An aspartate on a helix of Pcc1, a transcription factor from Candidatus Woesearchaeota, sat where both chains of this antibody Fv met the target, with a heavy-chain arginine on one hand and a light-chain glutamate on the other. Every structure, outcome and effect on binding described here was predicted by computation, not measured.

Target sequence: MNYSVCVNAPFVEMLDTFKQEKLGGQRCDVVIKKDDDRLVFEVTAADSIALRATLNAITKLFTVCEKGNKL

Starting design: VH: QVQLKESGPGLVAPSQSLSITCTVSGFPLADLRIHWVRQPPGKGLEWLGMMLLLGRTAYNSALKSRLSISKDNSKSQVFLKMNSLQTDDTAMYYCASSLFIFGERKDYWGQGTSVTVSS VL: DIVMTQSPSSLAMSVGQKVTMNCKSSQSLYDKNFDTNYLAWYQQKPGQSPKLLIYFASNRASGVPDRFIGSGSGTDFTLTISSVEAEDLADYFCQQEYGFPLTFGGGTKVEIK

Predicted complex (target, then binder):
Amino acid sequence: MNYSVCVNAPFVEMLDTFKQEKLGGQRCDVVIKKDDDRLVFEVTAADSIALRATLNAITKLFTVCEKGNKL
Amino acid sequence: QVQLKESGPGLVAPSQSLSITCTVSGFPLADLRIHWVRQPPGKGLEWLGMMLLLGRTAYNSALKSRLSISKDNSKSQVFLKMNSLQTDDTAMYYCASSLFIFGERKDYWGQGTSVTVSS
Amino acid sequence: DIVMTQSPSSLAMSVGQKVTMNCKSSQSLYDKNFDTNYLAWYQQKPGQSPKLLIYFASNRASGVPDRFIGSGSGTDFTLTISSVEAEDLADYFCQQEYGFPLTFGGGTKVEIK
């Protein structure tokens, strides 16, 4: 059983941050693509626990990107 | 203002361990990637390793067996430890980080701390 | 490890002249998924910490003057100072950010006559 989620984010300038963090793992795949002005995260996970952990990691990184703009 | 400041021992004997602290102010450490870079006198820059946002570390391949990077978010401190020092570990040691501010990258570097390895 | 080679090792120029320096990587720094070359340029003035000039091969960092121009792709990169000023006396380093371990080039020393 696979769960899948597609997440779109505006933080194209932060692509090195997302690449370096090596999102995903043994029970979850994360593919990151650039689509015009957006990053597209294609997530597939073997179970809901892996899905939640991966989405939490991704959204944590979104929060970091947003905090930079508050300086 | 985001500021990084290194603090280290100055002089260390050969075969001993080096411990350097990078103290971060003006921004939460939990939201920063922290690099360590060194520069021997009169020479170029050498990347040592980094602490990533999600708690992973990466290290220079040649130095990996002697290096450890850790942090304490509550103290806003990142620690570099290097074992088995030799005289060629004498260098200026820097911590550094990057942020994107309105789509533009800005780097923050400490002023560096000098470490001399001598008998 | 990705090896970064810079040339020339040093050069001297008069104010107003164009400065060109090169950086070569032992493998491509281009990531097709992000359409980006992971190459940065740093300036280090005597007695100072390094300062970021260029990231992603051609983007000027915040506050960097327009005279600093980064170009190139794949394995071959160039930093150009279109009209050098006295304050540009420094060592210049490239760094690949494509993969771990991150690695610096050996540097180019720019002197002003």

Binder residues are marked HC or LC and numbered sequentially along each chain; unmarked residues are the target's. The aspartate was D16, salt-bridged to HC R33 and close to the like charge of LC E97. CDR-L1 covered L15, K19, I32 and L39, CDR-H2 lay against Q20, E21 and K22, and the heavy chain also reached the helix bearing K60, V64 and K67. Each mutant was made from the incumbent, the best design so far, and compared with it.

HC R33Y with LC D31S was inferior by the score. The mutant could not be placed on the target with confidence. HC R33 had paired with D16 and hydrogen-bonded to T17 and Q20, whereas LC D31 had only grazed K19. Losing the arginine's charge was a plausible cause, but the mutations were not separated.

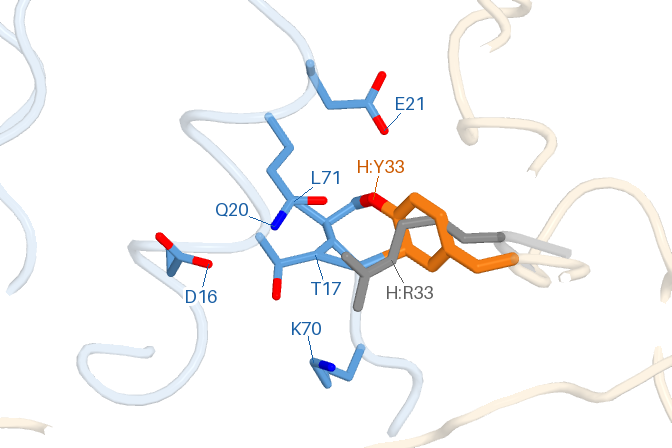
HC R33Y near D16, T17 and Q20, with the old side chain gray, the new one orange and target residues blue. The close-ups each come from a single predicted structure, whose polar contacts are dashed; a bond that most other predictions lack is treated as absent in the text.

HC I101W with LC F56M was level with the incumbent, which stayed. The tryptophan kept the CDR-H3 contact with L71 and added G68. The methionine only brushed L15 and D16, where the phenylalanine had packed, and the salt bridge from HC R33 to D16 disappeared. Gains and losses may have cancelled.

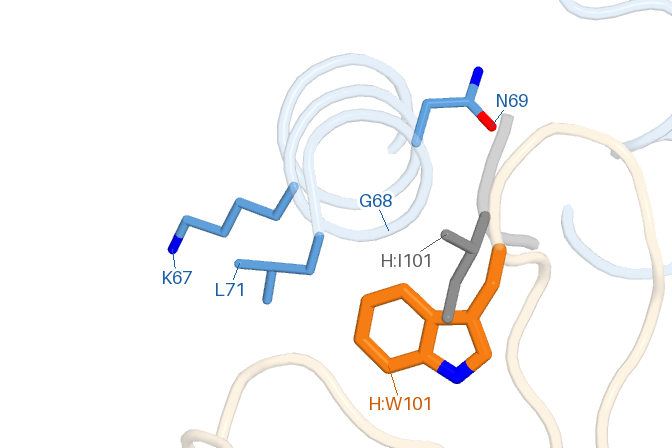
HC I101W beside G68 and L71.

Combining HC F102Y and LC F34Y gave an inferior mutant, with no reliable binding mode. HC F102 had scarcely met N69 and L71, but LC F34 had rested on L15, K19, I32 and L39. A hydroxyl might suit that largely hydrophobic patch poorly, though either mutation could have been responsible.

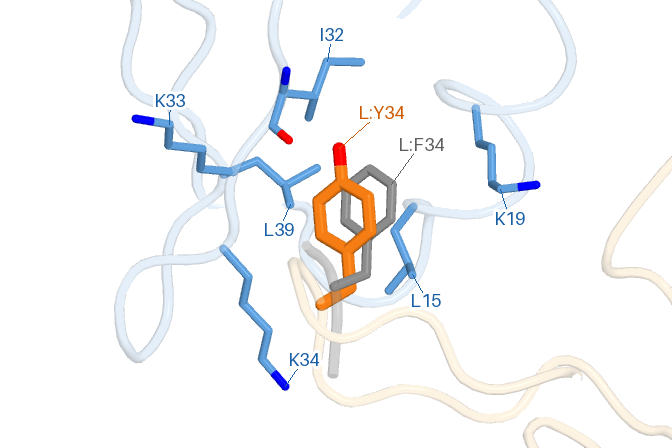
LC F34Y, overlaid on the earlier design's pose, among L15, K19, I32 and L39.

HC D31Y with HC R56N was superior by the score and became the incumbent. In CDR-H1, the tyrosine gave up the aspartate's salt bridge to K67 but extended its packing from V64 and K67 to K60 and T63. In CDR-H2, the asparagine lost the arginine's hydrogen bonds to the backbone of E21 and K22. HC F27 and HC I101 both gained G68, while LC N33 lost a backbone bond to K34. Broader coverage of the helix may have helped, but neither mutation was tested alone.

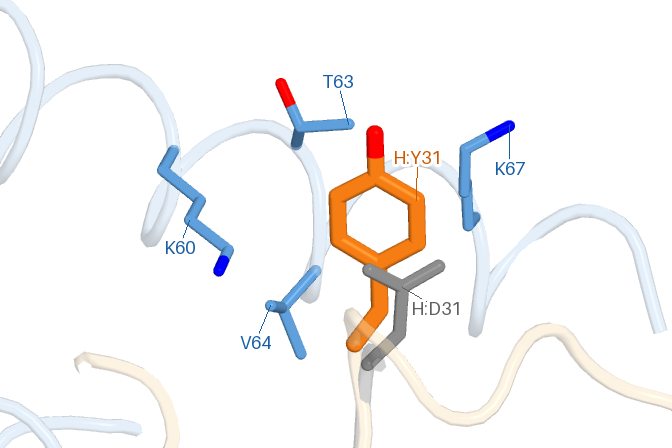
HC D31Y against K60, T63, V64 and K67.

HC Y31L, on its own, was far inferior. Leucine held V64 and K67 but no longer reached K60 or T63, and HC F27 came away from K67 and G68. It offered neither the span of tyrosine nor the charge of aspartate, which probably explained the drop.

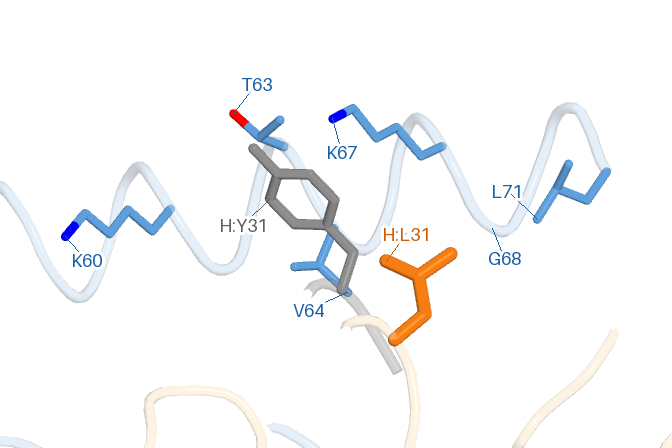
HC Y31L with K60, T63, V64 and K67.

The score placed HC R33N with LC E97G as inferior. In this incumbent HC R33 had hydrogen-bonded to T17 and Q20 and packed on T17; the shorter asparagine made only glancing contact with Q20. Glycine removed the like charge near D16, but any relief was apparently too small to carry the pair.

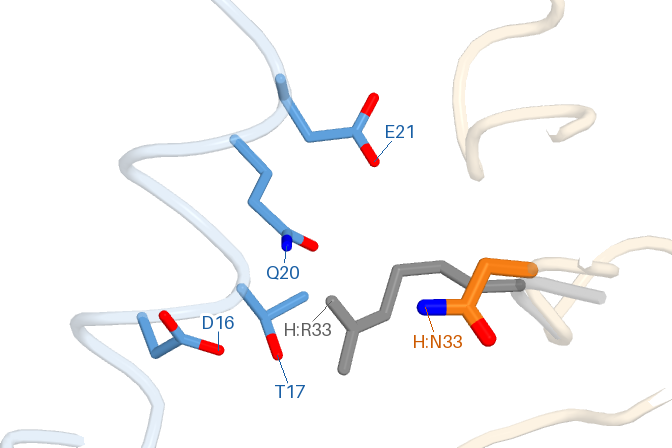
HC R33N near D16, T17 and Q20.

HC N56Q made no clear difference and was not kept. The longer amide packed against K22, which asparagine had only skimmed, so this extra contact seemed to be worth little.

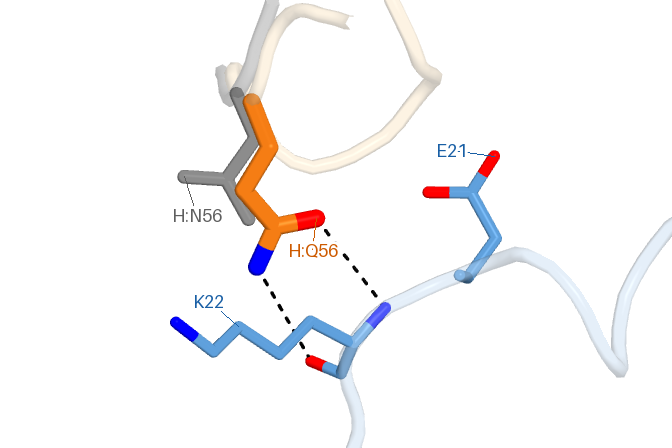
HC N56Q beside E21 and K22.

A mutant carrying HC F27I and LC F56W was inferior by the score. The CDR-H1 phenylalanine had covered K67, G68 and L71, and isoleucine retained only L71. HC Y31 also lost K60 and T63. At LC 56, both rings lay loosely by E13 and D16. The contacts suggested that a weaker hold on the K67 helix was the likelier cause.

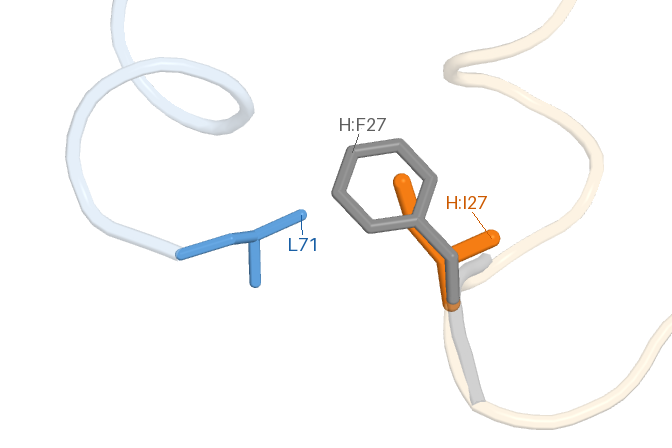
HC F27I beside L71, with the old binder overlaid on the new pose.

HC Y31F with HC G103N also came out inferior. Without the hydroxyl, the ring kept T63, V64 and K67 but lost K60. The asparagine packed on E13, which glycine had hardly reached, and HC F27 lost G68. Either the shorter reach at HC 31 or the replacement of a flexible CDR-H3 glycine could have been costly.

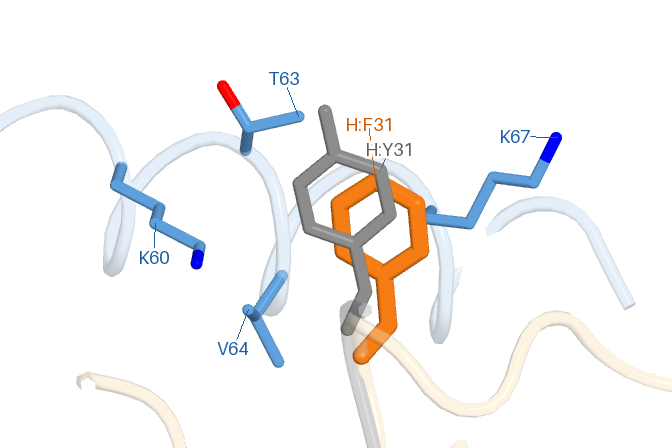
HC Y31F along K60, T63, V64 and K67.

HC Y31D with HC F100Y proved superior and took over as incumbent, with HC N56 retained. The restored aspartate traded K60 and T63 for its salt bridge to K67. In CDR-H3, tyrosine kept the phenylalanine's packing on E13 and M14, added D16, and hydrogen-bonded to both D16 and the E13 backbone. HC R105 gained a salt bridge to D16, and HC M50 packed on Q20. The richer polar network around D16 was a likely benefit, although the reversion came with it.

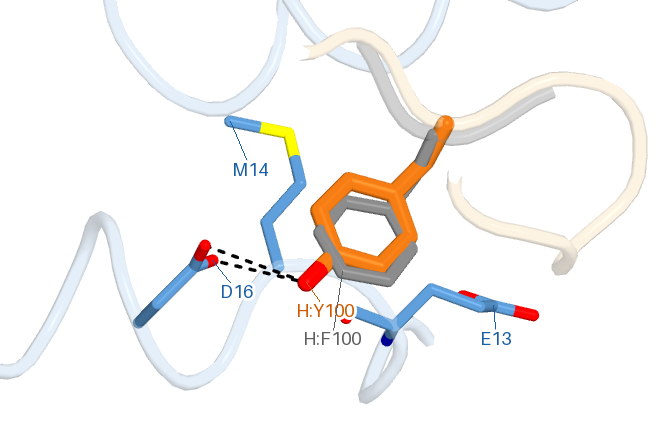
HC F100Y with E13, M14 and D16.

By the score, HC G103L was far inferior, and its position on the target was uncertain. The glycine had been only marginally in contact with E13 and N69, so lost contacts did not explain the result. A side chain here may have crowded the interface or distorted CDR-H3, which would also fit the earlier asparagine mutant.

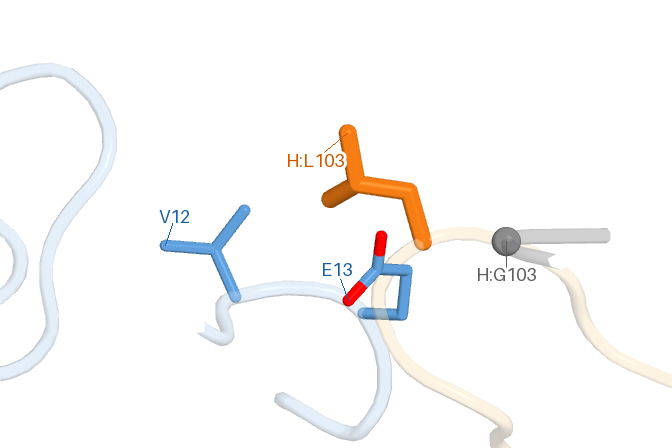
HC G103L, overlaid on the earlier design's pose, near V12 and E13.

LC F34L with LC F56Q was inferior to the incumbent. Leucine kept L15 and I32 and picked up K33, but let go of F18, K19 and L39. Glutamine only grazed L15 and D16, where the CDR-L2 ring had packed, and HC R33 lost its bridge to D16. Both mutations removed aromatic surface around L15, and either may have mattered.

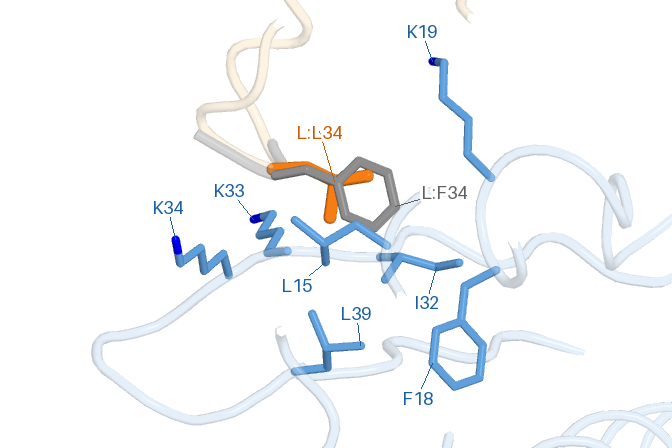
LC F34L among L15, F18, K19, I32 and L39.

The single mutation HC I101T was far inferior. Threonine still packed on L71, so the direct contact did not account for the size of the loss. Elsewhere, HC V2 left L71, HC R33 lost its bond to T17, and HC M50 left Q20. Since tryptophan had been tolerated in a double mutant, the position probably needed hydrophobic bulk.

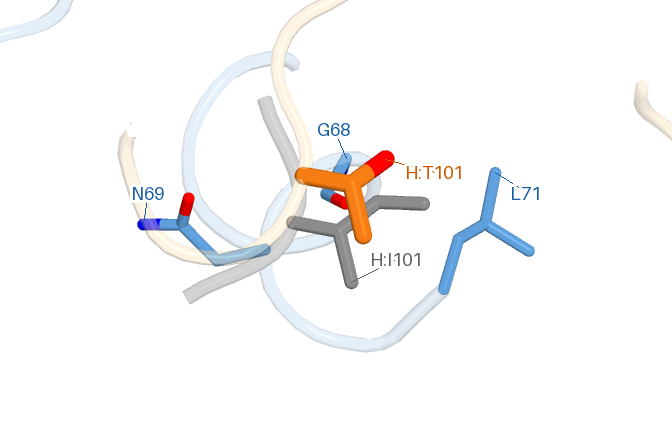
HC I101T next to G68, N69 and L71.

HC Y100V with LC D31Q gave a far inferior result. Valine lost the tyrosine's hydrogen bonds and its packing on E13, M14 and D16. LC D31 had by then formed a salt bridge to K19, and glutamine found no lasting partner. The bridge from HC R105 to D16 went too. With polar contacts stripped from both chains, the loss could not be assigned to one mutation.

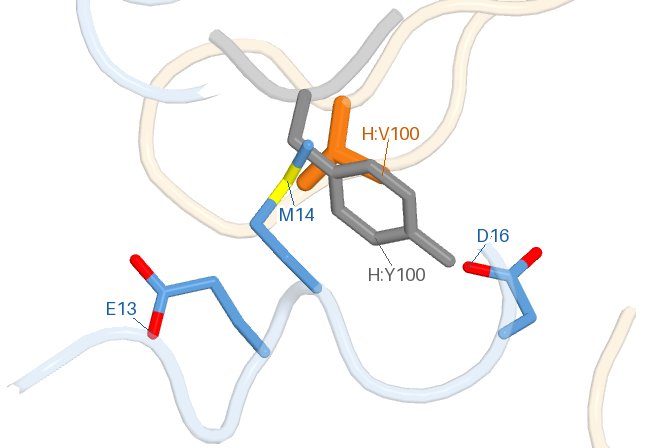
HC Y100V near E13, M14 and D16.

For HC R105L with LC L102Y, the outcome was inferior by the score. Leucine abandoned the salt bridge to D16 and made no stable target contact. The CDR-L3 tyrosine packed on and hydrogen-bonded to Q20, previously just within reach, while HC M50 lost Q20 and HC F27 lost K67. The new bond apparently did not repay these losses.

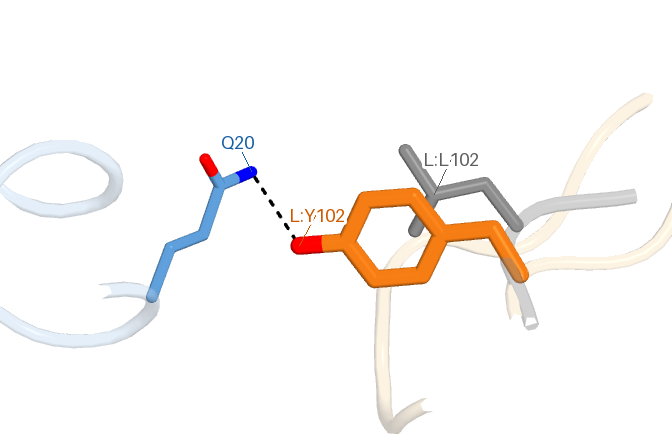
LC L102Y beside Q20.

LC Y38F alone was superior by the score and became the incumbent. The CDR-L1 ring still packed on L15, D16 and K19, but lost its hydrogen bond to the L15 backbone. Across the interface, HC L52 gained Q20, HC L54 gained K60 and HC N56 gained K22, while a few other packing contacts lapsed. The contacts did not clearly explain the gain; the hydroxyl may have cost more to bury than its bond returned.

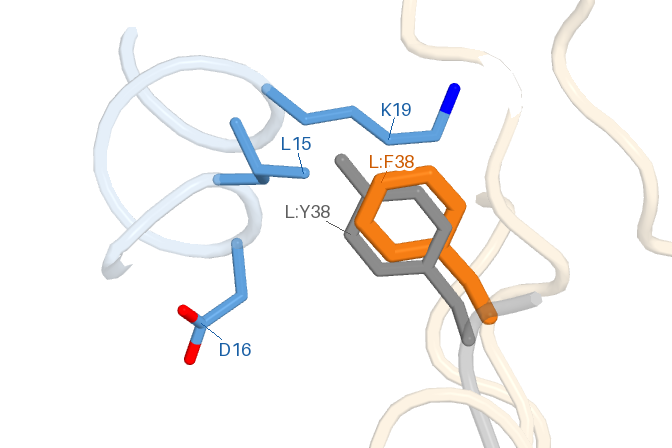
LC Y38F against L15, D16 and K19.

HC R33Y with LC F34W was far inferior. Tyrosine kept the packing on T17 but lost the salt bridge to D16 and the hydrogen bonds to T17 and Q20. Tryptophan preserved the phenylalanine's contacts and added F18. This pointed to the missing arginine, in line with the other mutants at HC 33, although none isolated it.

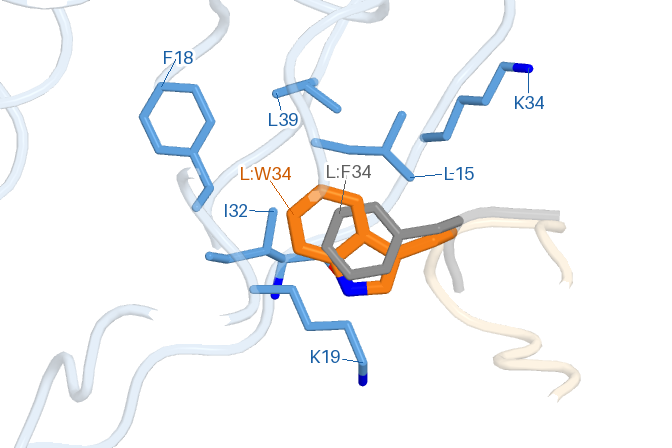
LC F34W among L15, F18, K19, I32 and L39.

The best design overall carried HC R56N, HC F100Y and LC Y38F, with HC 31 back at aspartate. It was far superior to the start by the score, and its predicted interface was confident.

Final design: VH: QVQLKESGPGLVAPSQSLSITCTVSGFPLADLRIHWVRQPPGKGLEWLGMMLLLGNTAYNSALKSRLSISKDNSKSQVFLKMNSLQTDDTAMYYCASSLYIFGERKDYWGQGTSVTVSS VL: DIVMTQSPSSLAMSVGQKVTMNCKSSQSLYDKNFDTNFLAWYQQKPGQSPKLLIYFASNRASGVPDRFIGSGSGTDFTLTISSVEAEDLADYFCQQEYGFPLTFGGGTKVEIK

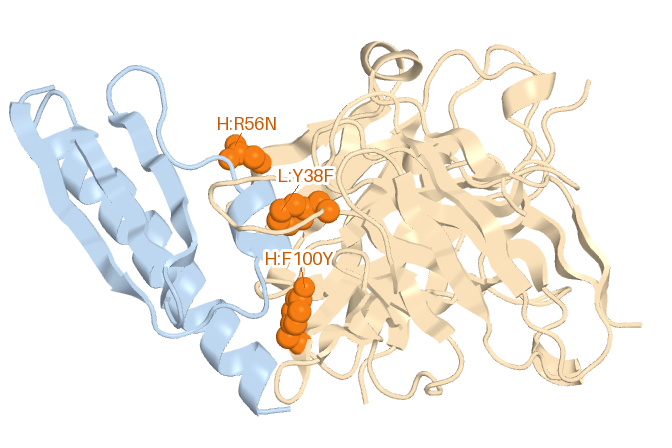
The final complex, with the target pale blue, the binder pale orange and side chains that differ from the start as orange spheres.

The predictions favored surrounding D16 with positive charge and hydrogen-bond donors: arginines at HC 33 and HC 105 and tyrosine at HC 100, with LC D31 pairing with nearby K19. Around L15 they favored phenylalanines at LC 34, LC 38 and LC 56. Toward V64, K67 and L71 they favored an aromatic ring at HC 27, a bulky hydrophobic residue at HC 101, and either aspartate or tyrosine at HC 31. The CDR-H2 leucines HC L52, HC L53 and HC L54 lay along Q20, E21 and the K60 helix but were never varied, and HC 56 accepted either amide.

The clearest things to avoid, each tested singly, were leucine at HC 31, threonine at HC 101 and leucine in place of HC G103; the hydroxyl at LC 38 was also better left off. Replacing the partners of D16 or the phenylalanine at LC 34 was disfavored too, though that evidence came only from double mutants.